Biochemist: An arginine, with its long, positively charged side chain, sits in a loop at this site on FeoA, an Fe2+ transport system protein from Burkholderiales.

The target sequence is: MHTDSVVVSLAQLPYGQCAQVVDFDGGRAMVQRMVMLGIRRGVPLCVVHGPGPRGTVVQVGGARIALGRGVTDKIRVMPIVASAAVASAVHQKAAA

The starting minibinder, 64 residues long, is: PITEETLKKMSNEEAIRLHEEAVAQGKLKVLAEEDDGGINFAFILPNKVIWVYIKDGKKEIEVQ

A model of the two together, with the target as the first chain:
Amino acid sequence: MHTDSVVVSLAQLPYGQCAQVVDFDGGRAMVQRMVMLGIRRGVPLCVVHGPGPRGTVVQVGGARIALGRGVTDKIRVMPIVASAAVASAVHQKAAA
Amino acid sequence: PITEETLKKMSNEEAIRLHEEAVAQGKLKVLAEEDDGGINFAFILPNKVIWVYIKDGKKEIEVQ
Repeated sequence: MHTDSVVVSLAQLPYGQCAQVVDFDGGRAMVQRMVMLGIRRGVPLCVVHGPGPRGTVVQVGGARIALGRGVTDKIRVMPIVASAAVASAVHQKAAA
Repeated sequence: PITEETLKKMSNEEAIRLHEEAVAQGKLKVLAEEDDGGINFAFILPNKVIWVYIKDGKKEIEVQ
């Protein structure tokens, strides 16, 4: 089994895939904005539209968040390719 | 209504204001972003996403 920790930019994460946020390559202001949206280290997210030239739409908790290409290039994520349990946790949308 | 056609016809300023209103009302969790010297934002609709990119007074629309 290949256990390489594949860390890619969010811009590289394909439609329909989920990943866990690892870190940010952006400045302090960008990181603060992401954290306020619920996008922080350890949080799972899934691509629900895109990726495209302008950006990507992700599902985080119960919310859909559109992130421009300048942001998605700077969010490092680890794809969830072998864990149905993690995908299930992301499927638990925020309660009403 | 927010469509590719209506966004193409409206002014750059109206498109920005419309997006700002949607964010302020909690209908979108999207921030207008600087991207290569322009402003990049999106409208998330039930079946598609419409991106608006404004640079040098020109507006470009992309539908996902």

How do they meet?

Structural biologist: The binder's strands lie against that arginine, target R54, and the nearby strands and helices. All structures and binding effects here are computed rather than measured. Each design changes the binder and is compared with the template, the best design so far.

Biochemist: What do N40→Q, K48→N, V49→L and Q64→L do?

Structural biologist: Their predicted effect is strongly negative. In the template, binder N40 and Q64 hydrogen-bond to the backbone of target R54 and G55, respectively. Leucine's side chain cannot make such a bond, and glutamine may be too long at 40, but no reliable pose emerges to check this.

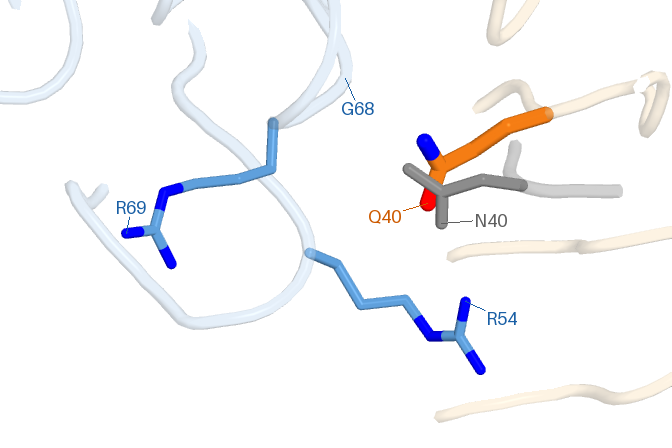
N40→Q near target R54, G68 and R69, with the old side chain gray, the new one orange and target residues blue. In every panel, a dashed line is a polar contact in that particular model; the text counts only contacts that most of the models share.

Biochemist: And D35→L, I44→A and E62→G?

Structural biologist: That design badly underperforms in silico, and its placement is uncertain. Binder D35 forms a salt bridge with target R54, which binder E62 also touches, while binder I44 rests on target R64 and A66. Removing both acids and shrinking the isoleucine probably costs charge pairing and packing.

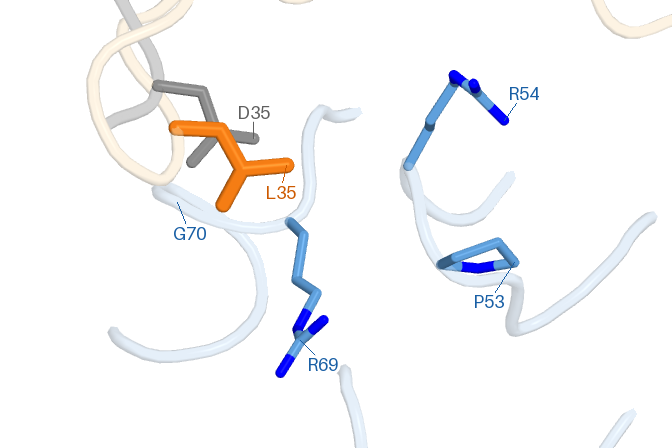
D35→L near target P53, R54, R69 and G70.

Biochemist: What about K29→Q, L31→R, D35→N and A42→I?

Structural biologist: They are heavily disfavored by the calculation, with no dependable pose. Binder L31 lies against target R33 and L37, where an arginine could meet charge repulsion. Asparagine at 35 also lacks the charge for the salt bridge.

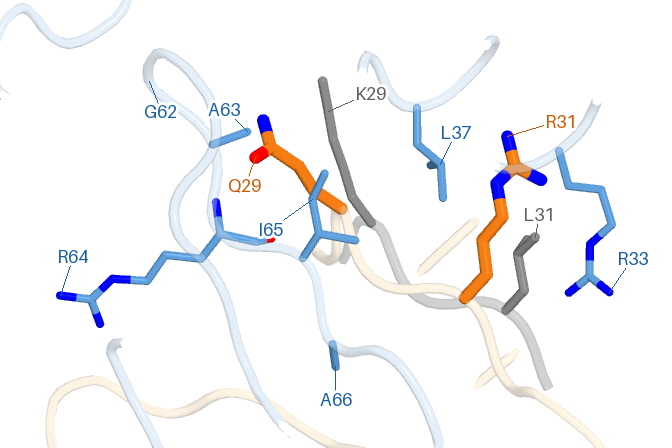
K29→Q and L31→R laid onto the template's pose, near target R33, L37 and A63.

Biochemist: How do V30→L, E33→R, W51→N and Q64→S fare?

Structural biologist: The design is far inferior by the score. Binder W51 spreads over target R54 to T56 and A66 to G68, where glycines leave room for a broad ring. Asparagine is unlikely to cover that surface, though the new arrangement is unresolved and the other changes may contribute.

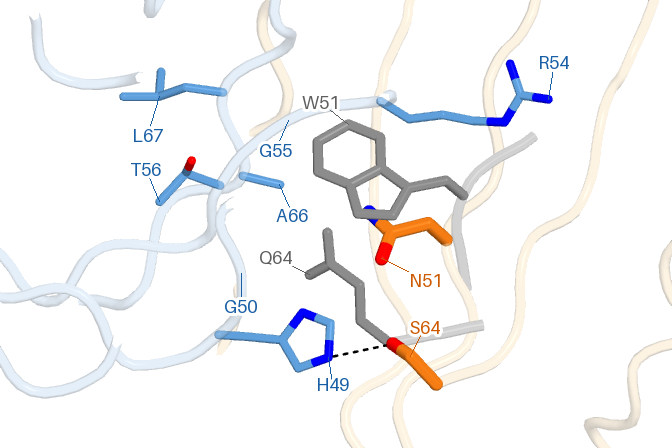
W51→N and Q64→S near target R54, G55, T56 and A66.

Biochemist: And V23→R, L31→P and E62→K?

Structural biologist: The predicted effect is negative. Binder P31 and K62 keep their predecessors' partners, and position 23 stays off the interface. However, target R54 loses its salt bridge to binder D35 and its packing with binder N40, perhaps because the lysine brings a like charge close.

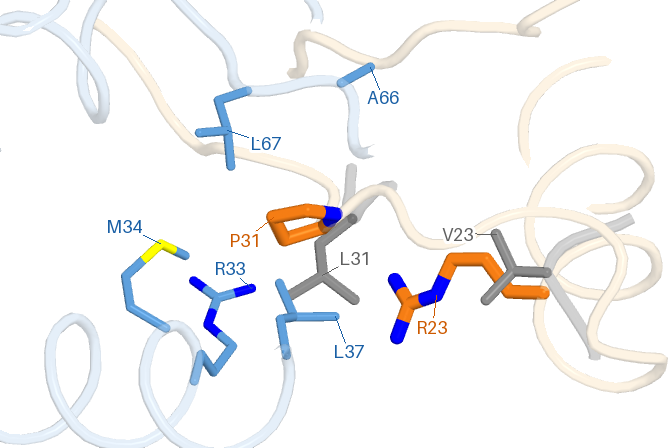
L31→P and V23→R, with target R33, M34 and L37.

Biochemist: What comes of D35→E, N40→D, V49→A and E62→Y?

Structural biologist: This design greatly outperforms the template in silico and replaces it, carrying all four changes forward. The salt bridge to target R54 passes from binder position 35 to D40, leaving E35 without a steady partner. Binder Y62 lies against target P53 and R54. The smaller binder A49 leaves target V57 but keeps H49, which binder Q64 now touches too, while binder W51 loses target T56. Holding the arginine with a strand-borne acid and an aromatic ring may explain the gain, but no change is isolated.

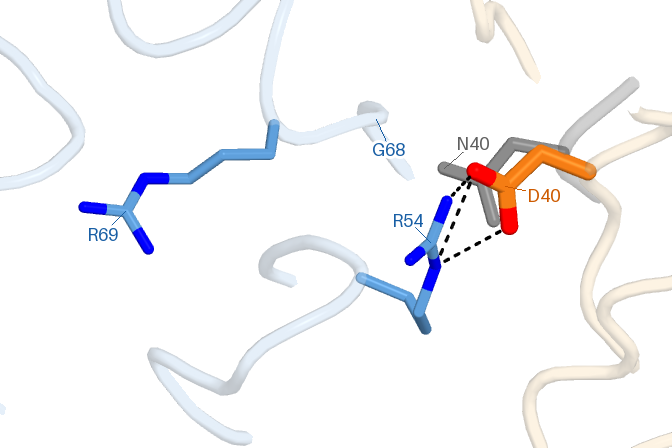
N40→D near target R54, G68 and R69.

Biochemist: From there, what about I44→Q, N47→T and Y62→F?

Structural biologist: The calculation strongly disfavors them and settles on no clear pose. In the template, binder I44 sits against target V57 and R64 to A66. Polar glutamine probably suits this largely nonpolar patch poorly, although losing the tyrosine hydroxyl could also matter.

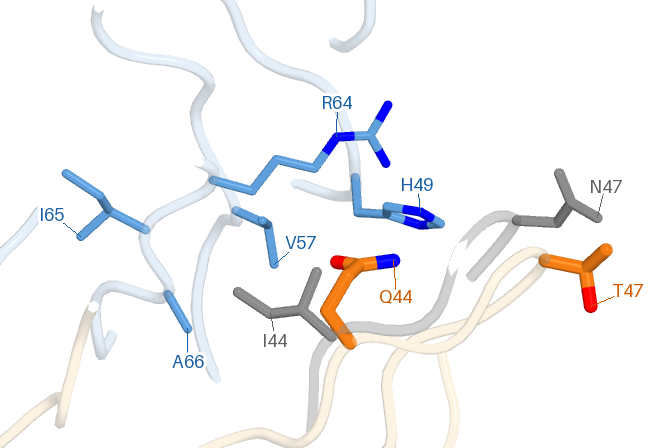
I44→Q and N47→T near target H49, V57 and I65.

Biochemist: And L31→M, E33→D, D40→L and K48→P?

Structural biologist: By the score, that is far inferior. Binder L31 nestles among target R33, M34, L37 and V71, with backbone hydrogen bonds to target A66 and G68. Methionine retains only the L37 contact and the A66 bond. Binder L40 still touches target R54 but cannot form the salt bridge, whereas binder D33 preserves one with target R33. The losses at 31 and 40 are plausible causes.

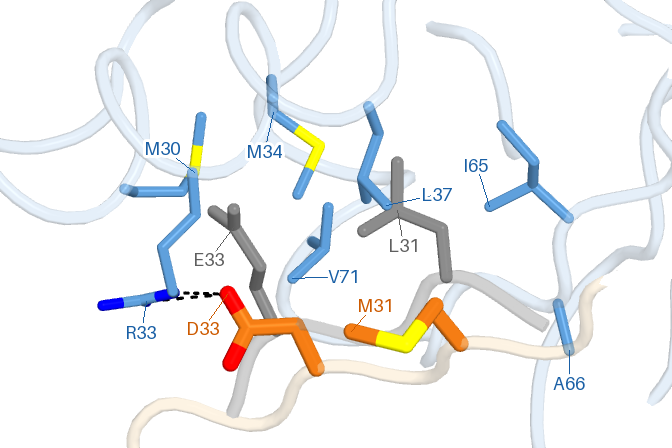
L31→M and E33→D near target R33, L37 and V71, with the old binder laid onto the new pose.

Biochemist: What do T6→S, A24→K and E33→D give?

Structural biologist: The predicted effect is about neutral, so the template stays. Binder positions 6 and 24 are helical and make no lasting target contact. The shorter acid at 33 still touches target M30 and trades target R33 for K74 as its salt-bridge partner, suggesting that either basic neighbor can serve.

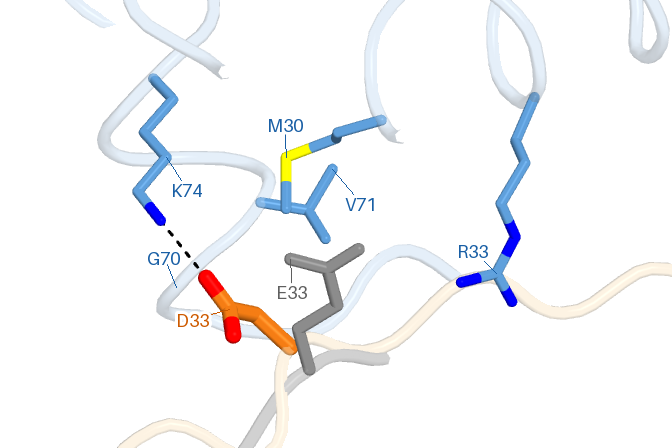
E33→D near target M30, R33 and K74.

Biochemist: How about L31→R, E34→R, A42→I and Y62→A?

Structural biologist: The design underperforms severely in silico and cannot be placed reliably. Binder E34 forms a salt bridge with target R54 in the template, so reversing its charge could repel the arginine just as the ring at 62 disappears. Position 31 again puts a charge among mostly nonpolar neighbors.

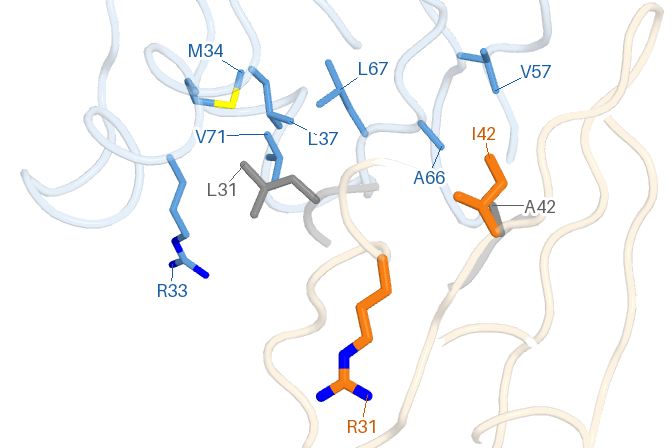
L31→R and A42→I laid onto the template's pose, near target R33, L37 and A66.

Biochemist: And L31→F, L45→E, Y53→F and Y62→L?

Structural biologist: These have a large negative predicted effect, with no trustworthy pose. Phenylalanine may crowd the target helices around binder position 31. Binder Y53 and Y62 both lean on target R54, so replacing them could loosen that contact too.

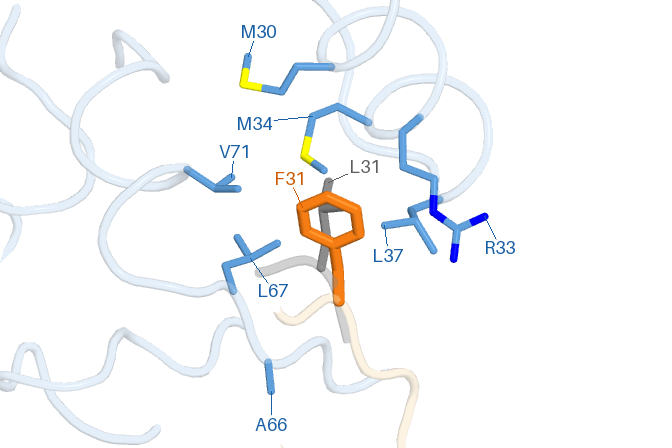
L31→F near target R33, M34, L37 and V71.

Biochemist: What about L31→A, D40→M, I44→P and N47→D?

Structural biologist: They are sharply disfavored by the calculation, leaving the binding geometry undetermined. Alanine offers less packing at 31, methionine cannot pair with the charge of target R54, and proline may distort the binder strand facing target V57 and I65.

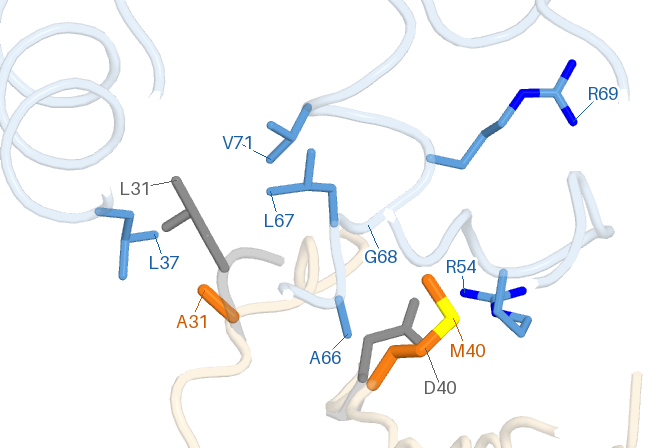
L31→A and D40→M laid onto the template's pose, near target L37, R54 and V71.

Biochemist: And L31→A and D40→M with A32→V and E33→D?

Structural biologist: This is also far inferior by the score. Binder A31 keeps only target M34 and the backbone bond to target A66. The salt bridges from binder positions 33 and 40 vanish, with D33 turning to the backbone of target G70. Binder I44 also loses target I65 and A66, so the disturbance seems to spread.

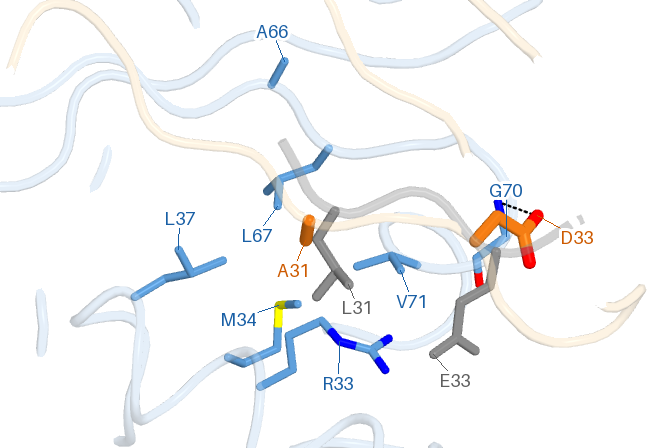
L31→A and E33→D near target M34, A66 and G70.

Biochemist: What follows from V30→M, A32→L, E33→D and A49→Y?

Structural biologist: In silico, the design underperforms by a wide margin. Binder V30 touches target A66, and binder A49 touches target H49. Since E33→D is tolerated in an earlier design, added bulk at the other positions is the likelier cause, though there is no firm pose to inspect.

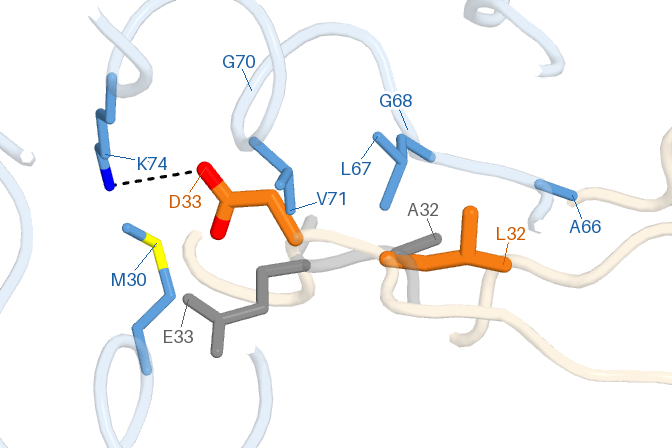
E33→D and A32→L near target M30, G68, V71 and K74.

Biochemist: And K29→S, D40→L and A49→V?

Structural biologist: The predicted effect is very negative. Binder K29 lies along target L37, A63 and I65 and bonds backbone to backbone with target A66, whereas serine only grazes that strand. Leucine at 40 forfeits the salt bridge. Valine at 49 regains target V57, apparently without making up for these losses.

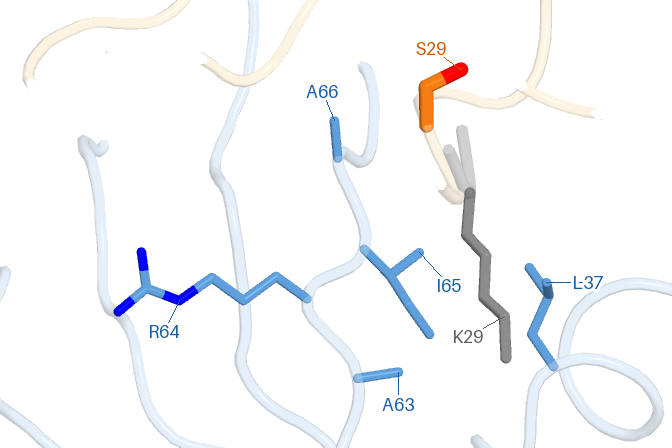
K29→S near target L37, A63, I65 and A66.

Biochemist: How do V30→I, A32→E and Y62→P do?

Structural biologist: The calculation disfavors them heavily and yields no convincing complex. Proline removes the ring that covers target P53 and R54 and may disrupt its own strand. Glutamate at 32 might also fit poorly beside target G68 and V71.

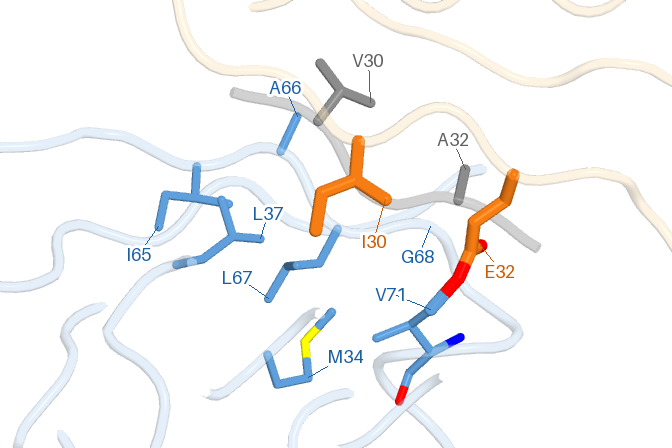
V30→I and A32→E near target A66, G68 and V71.

Biochemist: What about L31→F, K48→Y and Y53→I?

Structural biologist: The result is much inferior by the score, and its pose is uncertain. Binder K48 hardly reaches target H49, so suspicion falls more on crowding at 31 or on losing the binder Y53 ring against target R54.

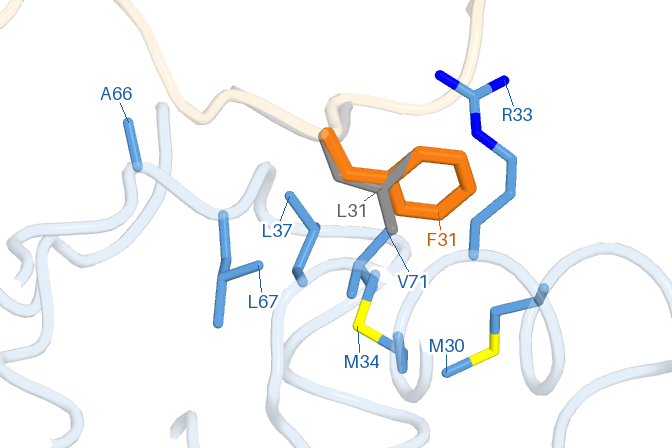
L31→F near target M30, M34, L37 and V71.

Biochemist: And A15→V, K27→L and I39→Q?

Structural biologist: This design is favored by the calculation and becomes the template. None of these positions steadily touches the target, before or after. Binder W51 regains target T56, but the contacts do not really explain the improvement.

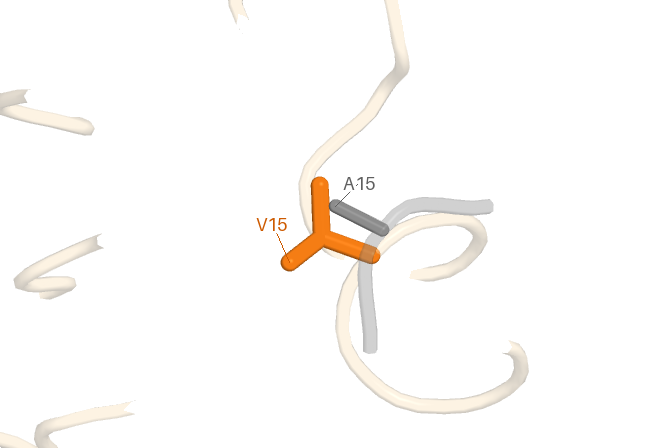
A15→V, with no target residue close enough to be drawn.

Biochemist: Which design is best overall?

Structural biologist: That one, which is far superior to the start by the score and has a confidently predicted interface. It carries A15→V, K27→L, D35→E, I39→Q, N40→D, V49→A and E62→Y.

Its sequence is: PITEETLKKMSNEEVIRLHEEAVAQGLLKVLAEEEDGGQDFAFILPNKAIWVYIKDGKKEIYVQ

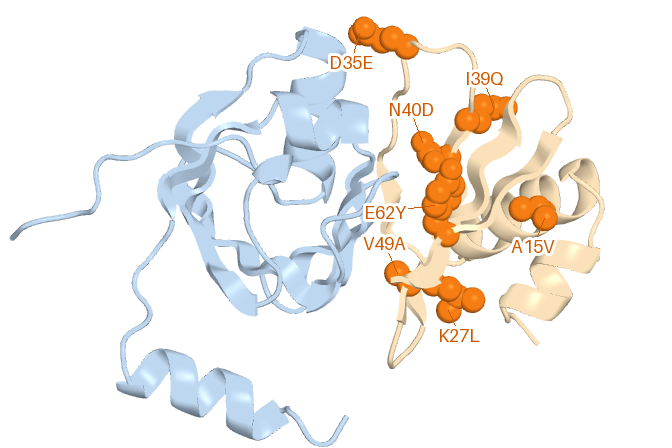
The whole final complex, with the target pale blue, the binder pale orange and side chains that differ from the start as orange spheres.

Biochemist: So what does this target want from a binder?

Structural biologist: The predictions favor surrounding target R54 with an acid at binder position 40 and aromatic rings at 51, 53 and 62. They favor a binder strand bonded to the backbone of target A66 and G68, with a long side chain like lysine at 29 and leucine at 31. Nonpolar binder I44 covers the patch around target V57, position 49 stays small, and binder Q64 bonds to the backbone of target G55. An acidic binder loop complements the helices, with E33 and E35 pairing with target R33 and K74 in the final model.

Because the changes come in groups, each preference is an inference. Still, the predictions argue against replacing binder L31, removing the charge at 40, putting proline in the strands, stripping away the rings, or bringing positive charge near target R33 and R54.